The starting design is a 63-residue minibinder that rests two helices and the loop between them against a DUF3224 domain-containing protein from Nonomuraea.

Target: MSFTWGGLTEGPVTFAEEQPPADAVTHTSSVVVLTMDRQDIGPQVEGGPAVFATLMTERFTGGIEGTGHADHVRVMQPDGSQIVAGVERVVGTIDGRSGSFVLTSYGYGDRPGAGRGFWTVVPGSGTGELAGLRGRGTFTVALGPDGTWRAEDSFTHWFDK

Starting binder: MSEEIRERMRAVARNGGRMGFFRDDREAIAFLRGLFPDEVDTPEFEEAEEEFLRIYRRERRRR

A model of the two together, with the target as the first chain:
């Protein structure tokens, strides 16, 4: 199944996706990975995928301006395809509102240097001017010409109440 | 293989080494081959691959 959206009416139980309100705001951001620290999870198994975590810092520019600190777990096949899941705290601004928030993400790539995924703001995680922040986004990953990991995000946000 | 592609391989090696992204040479080579699949069968690829590993190893040592 590709990215699951709410509204499957006759299938197995699914997690319902929150629907953005009519006044939700959509933006784009660019992301560059700044630092990474890899730690393998469990023993290396010959012929199997690598399983590891990356502690990362990232720079957001655009609709989100700020710095993210992420812990992503990864399953990387020998051909470089991978599944990624994790959390990230972002400190910065959205639409001129300063604060912080936490997102959860899930992504996958079918080859090295490419990938896509989605993230969701953890309800209740917003601080400062971002108190009450809700949102979700999608992203695409590519290696830049300078060899850095980069992502382009499209996201929608709103506030509780 | 064009010089532009060769320089992209070097850039990946520099960034990968600085980040410590690959566990070992085998993983780094598999990643390189998957990133540039159209280059794997070219006559220049063996040399490019060795240069990639030299750069990767050097950058990893510096971190």
């Amino acid at each position: 199944m590709s990215f699951t959206w709410g509204g499957l009416t006759e299938g197995p139980v699914t997690f319902a996706e929150e629907q953005p309100p009519a006044d939700a705001v959509t933006h784009t951001s660019s992301v560059v990975v700044l630092t990474m620290d890899r730690q393998d999870i469990g023993p290396q198994v010959e012929g199997g995928p690598a399983v590891f975590a990356t502690l990362m810092t990232e720079r957001f520019t655009g609709g989100i301006e700020g710095t993210g600190h992420a812990d992503h777990v990864r399953v990387m096949q020998p051909d470089g395809s991978q599944i990624v899941a994790g959390v990230e705290r972002v400190v910065g601004t959205i639409d001129g509102r300063s604060g912080s928030f936490v997102l959860t993400s899930y992504g996958y790539g079918d080859r090295p240097g490419a990938g896509r995924g989605f993230w969701t703001v953890v309800p209740g995680s917003g601080t400062g001017e971002l108190a009450g922040l809700r949102g979700r986004g999608t992203f695409t990953v590519a290696l830049g010409p300078d060899g850095t990991w980069r992502a382009e995000d499209s996201f929608t946000h709103w506030f509780d109440k | 293989m064009s010089e532009e592609i060769r320089e992209r391989m070097r850039a990946v090696a520099r960034n990968g080494g600085r980040m410590g992204f690959f566990r070992d040479d085998r993983e780094a080579i598999a990643f390189l081959r998957g990133l540039f699949p159209d280059e794997v069968d070219t006559p220049e690829f063996e040399e490019a691959e060795e240069e990639f590993l030299r750069i990767y190893r050097r950058e990893r040592r510096r971190r």

All structures and binding effects here are computational predictions, with no experimental measurement behind them.

On the binder's first helix, A11 and N15 meet target D146 to T148, while M19 lies along target V33 to M36. In the loop, F21 nestles among target M36, F52, M76 and W149, and R23 hydrogen-bonds to target Q44. On the second helix, R26 and E27 form salt bridges with target E46 and R38, while F31 and L35 flank target P112. Each variant makes substitutions in the reference, the best binder so far.

How is predicted binding affected by M19N with F21Q? Positively, and this variant becomes the reference. N19 touches only target M36, and Q21 gives up the loop's aromatic packing while keeping its backbone hydrogen bond to target R38. Binder R63 also loses a hydrogen bond to the target M36 backbone. These losses don't explain the gain, and neither substitution can be credited alone.

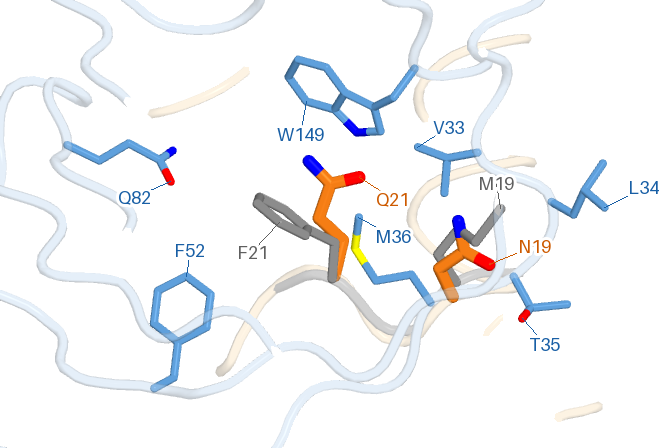
M19N and F21Q near target V33 to M36, F52 and W149, with old side chains gray, new ones orange and target residues blue. Throughout, dashed lines are the polar contacts of just the one model drawn; a bond that most other predictions lack is treated as absent in the text.

Is F31V predicted to weaken or strengthen the binder's grip? To weaken it greatly. From the second helix, F31 reaches target P112, L143 and W149, whereas valine only grazes P112. It is probably too short to fill this hydrophobic patch.

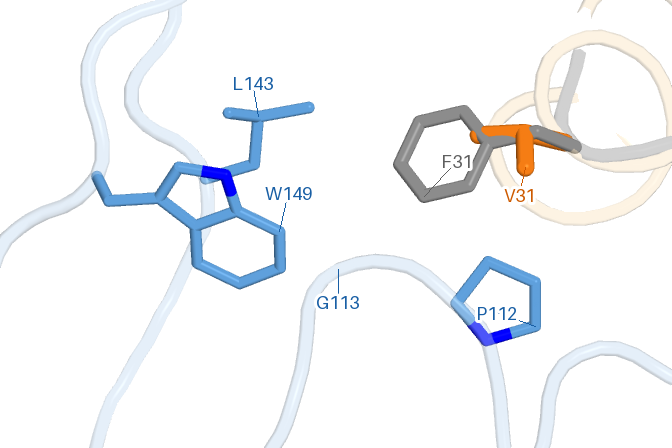
F31V beside target P112, L143 and W149.

If the L35Y variant were made, would it lose grip? No, its grip is expected to tighten, and it becomes the reference. Tyrosine keeps leucine's contacts with target P112 and L143 and adds G113, plausibly because a flat ring suits exposed proline and glycine. Binder Q21 now packs against and hydrogen-bonds to target W149, although binder R23 loses a salt bridge to target D40.

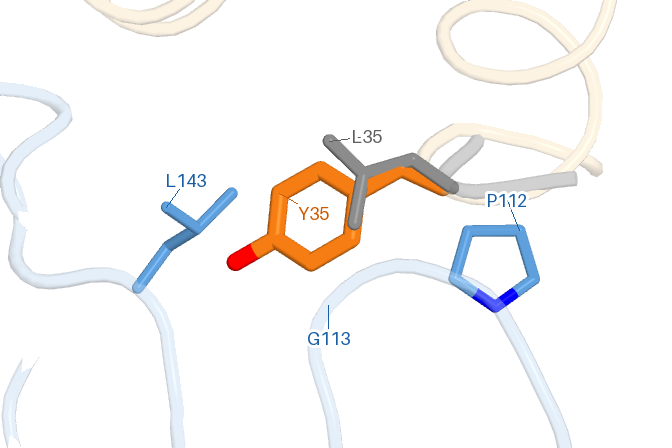
L35Y beside target P112, G113 and L143.

What do R8Y and N19K, both on the first helix, do to predicted binding? They harm it badly. Y8 turns a glancing contact with target P145 into packing and hydrogen-bonds to the target L143 backbone. K19 reaches past target M36 to V33 and L34, while binder R63 loses its salt bridge to target D37. Placing a charge over hydrophobic residues may be costly, but either substitution could be responsible.

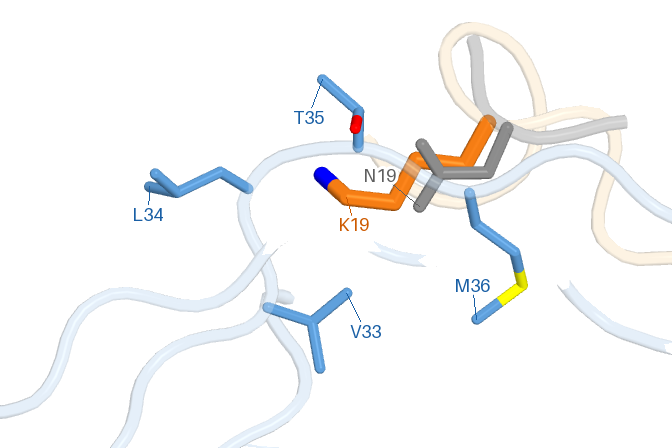
N19K beside target V33 to M36.

Do G20S and Q21A weaken or strengthen the modelled grip? They weaken it sharply. Loop position 20 only brushes target R38 either way. A21 keeps the backbone bond to R38 but loses glutamine's packing and hydrogen bond with target W149. Replacing glycine may also strain the loop, and the two effects can't be separated.

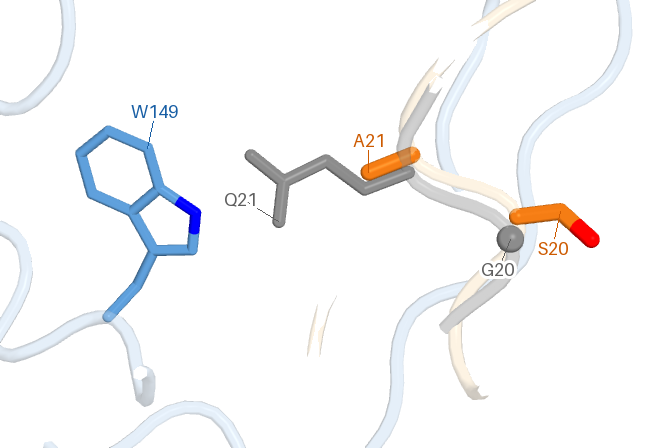
Q21A and G20S near target W149.

Would a variant with Q21W and Y35L lose grip? Yes, its grip is predicted to loosen. W21 packs against target M36, L143 and W149 but lacks glutamine's hydrogen bond to W149, and L35 gives up target G113. Since Y35L undoes an earlier gain, the tryptophan itself is not necessarily at fault.

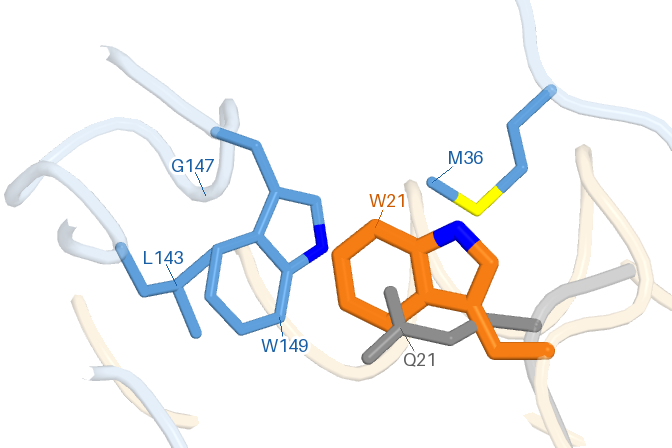
Q21W among target M36, L143, G147 and W149.

How is computed binding affected by Q21S? Negatively. The backbone bond to target R38 survives, but both the packing and the hydrogen bond with target W149 disappear. This single substitution suggests that glutamine's reach matters, and that being polar is not enough.

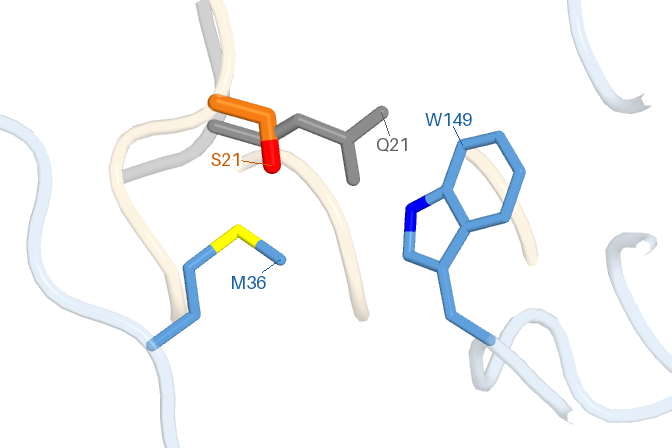
Q21S near target M36 and W149.

Do N15Q and T42S weaken or strengthen the grip? Neither, as the predicted grip is essentially unchanged, and the reference stays. Q15 still lies against target G147 and T148, though without asparagine's hydrogen bond to the G147 backbone. Binder position 42, in a loop, has no lasting target contact with either side chain.

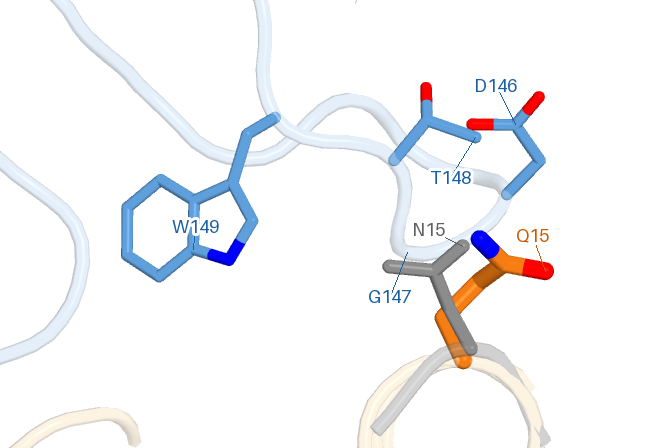
N15Q beside target D146 to W149.

If A11S and Y35Q were made together, would the binder lose grip? Yes, the prediction is a severe loss. In the reference, A11 sits against target D146 and Y35 covers target P112, G113 and L143. The variant can't be placed reliably, so its contacts are unknown. Losing the ring over a largely nonpolar surface is a plausible cause, though A11S may contribute.

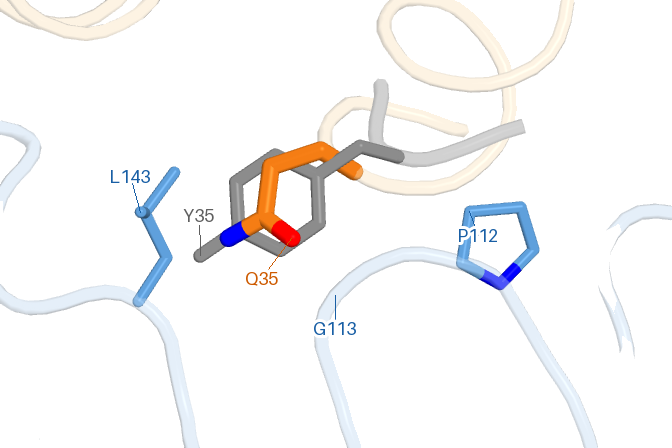
Y35Q with target P112, G113 and L143.

What does A11D do to predicted binding? It lowers it. Aspartate sits against target D146 just as alanine does, so repulsion between the two negative charges is the likely reason.

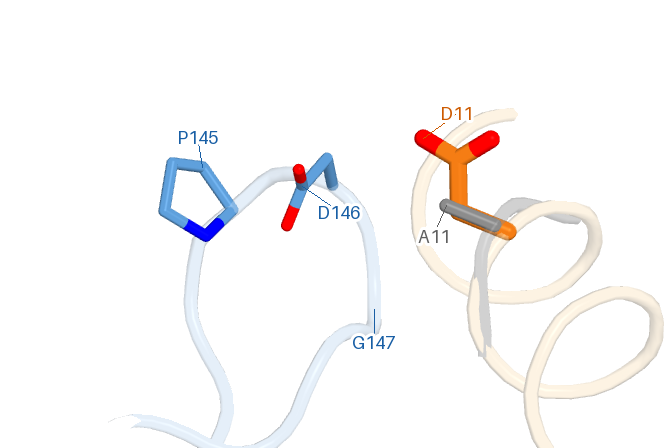
A11D beside target P145, D146 and G147.

Are F22L and F31M expected to weaken or strengthen the grip? To weaken it greatly. Loop position 22 loses its faint touch on target R38, and M31 holds target P112 but lets go of L143 and W149. Binder R23 also loses its bond to target Q44, while binder Q21 gains packing on target M36 and F52. The result echoes F31V, although F22L may share the responsibility.

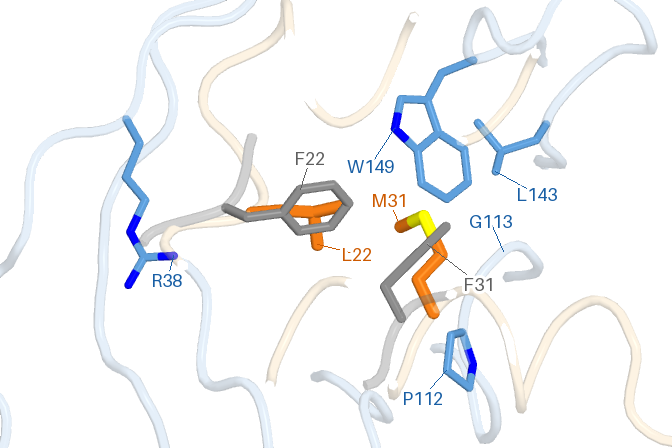
F31M and F22L with target R38, P112, L143 and W149.

Would N15Q on its own cost the binder grip? No, the modelled grip stays about the same, and the reference is retained. Packing on target G147 and T148 again persists without the hydrogen bond, which therefore seems dispensable. Binder R23 also no longer sits close to the like charge of target R38, with no evident net benefit.

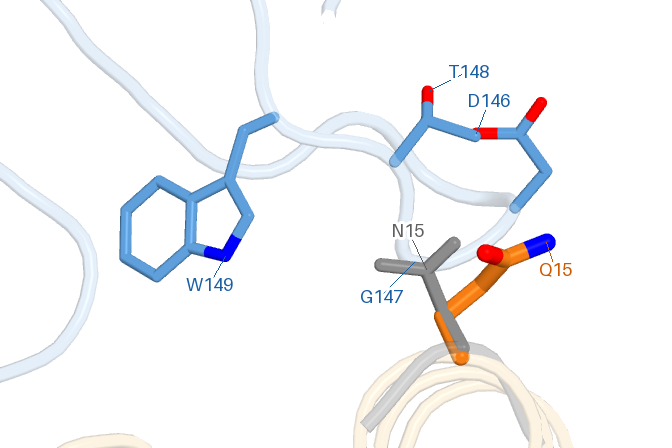
N15Q next to target G147 and T148.

How is predicted binding affected by R63K? It isn't, really, so the reference stands. At the binder's tail, lysine forms the same salt bridge to target D37 as arginine, suggesting that either positive side chain serves.

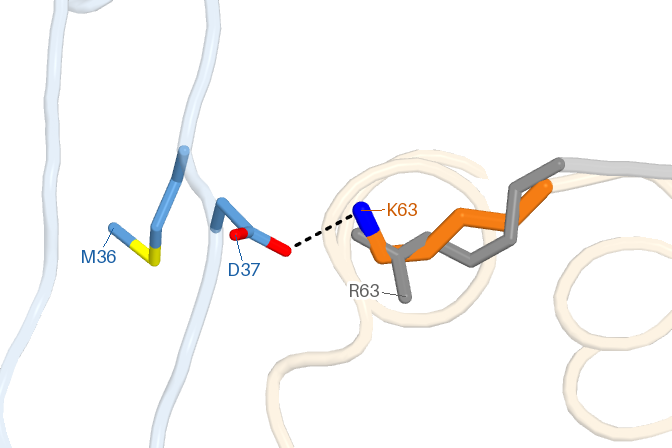
R63K near target M36 and D37.

Do N19R and R63N weaken or strengthen the computed grip? They weaken it considerably. R19 trades packing on target M36 for a hydrogen bond to the target L34 backbone, and neutral N63 loses the salt bridge to target D37. Binder N15 shifts its hydrogen bond from target G147 to D146, and binder Q21 loses its bond to target W149. As in the N19K variant, a positive charge at 19 coincides with a broken bridge at 63, so neither is isolated as the cause.

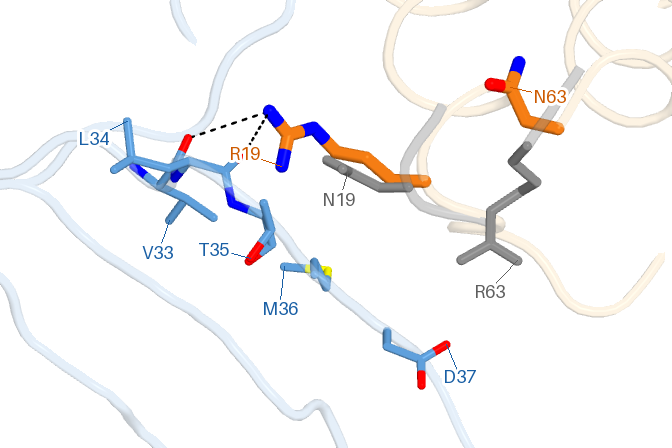
N19R and R63N along target V33 to D37.

Would the variant with F22E and R23Y lose grip? Yes, a large loss is predicted. In the reference loop, F22 skims target R38, and R23 hydrogen-bonds to target Q44 despite lying near R38's positive charge. No dependable bound arrangement emerges for the variant. The lost arginine or a disturbed loop could be responsible, but there are no contacts to settle it.

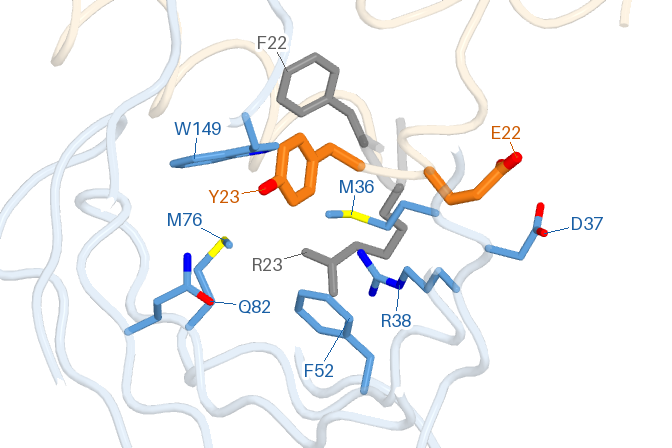
R23Y and F22E with target M36, R38, F52 and W149.

How does F31L affect expected binding? Very negatively. Leucine touches target M76 and P112 but misses L143 and W149, and binder Q21 stops packing against W149 too. With valine, methionine and leucine all falling short of these residues, the site appears to need phenylalanine's broad ring as well as its hydrophobicity.

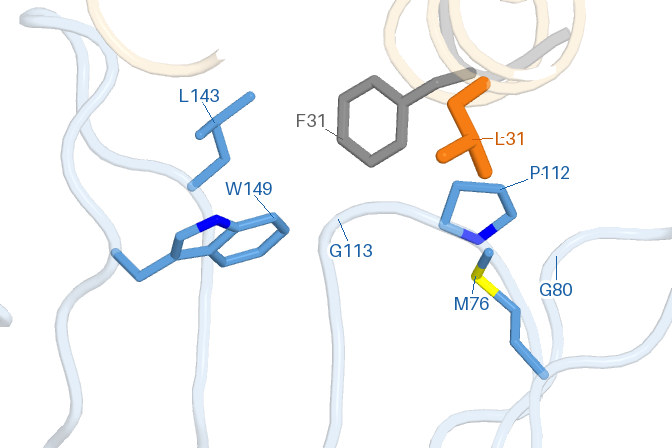
F31L among target M76, P112, L143 and W149.

Do N15Q and R18K weaken or strengthen the predicted grip? They strengthen it, and this variant becomes the reference. Q15 packs on target G147 and T148 as before, while position 18 on the first helix has no persistent target contact as arginine or lysine. N15Q alone is neutral, which points to R18K or the combination, but the contacts offer no explanation.

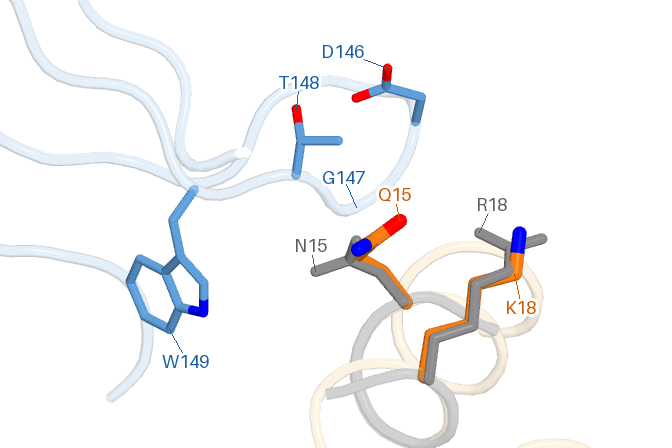
N15Q and R18K near target D146 to W149.

This variant is the best overall, carrying N15Q, R18K, M19N, F21Q and L35Y. It is predicted to bind far better than the starting design, with a confidently modelled interface.

Final binder: MSEEIRERMRAVARQGGKNGQFRDDREAIAFLRGYFPDEVDTPEFEEAEEEFLRIYRRERRRR

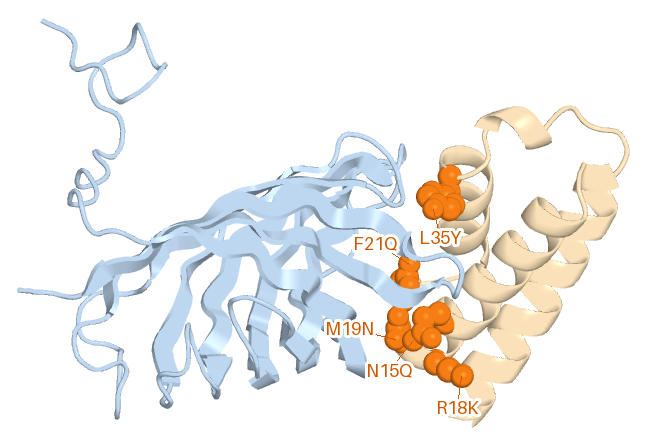
The final complex, with the target pale blue, the binder pale orange and side chains that differ from the start as orange spheres.

For this target, the predictions favor aromatic rings on the binder's second helix: phenylalanine at 31 to span target P112, L143 and W149, and tyrosine at 35 to cover target P112, G113 and L143. They favor glutamine at 21, long enough to hydrogen-bond to target W149, and a small uncharged residue at 11 beside target D146. Position 15 accepts asparagine or glutamine, and 63 accepts arginine or lysine opposite target D37. The best design also has lysine at 18, asparagine at 19 against target M36, R23 bonded to target Q44, and the salt bridges from R26 and E27, which are never varied.

The predictions argue against aliphatic side chains at 31, serine at 21 and aspartate at 11. Positive charges at 19, glutamine at 35 and changes at 20, 22 or 23 also warrant caution, though these appear only in paired substitutions.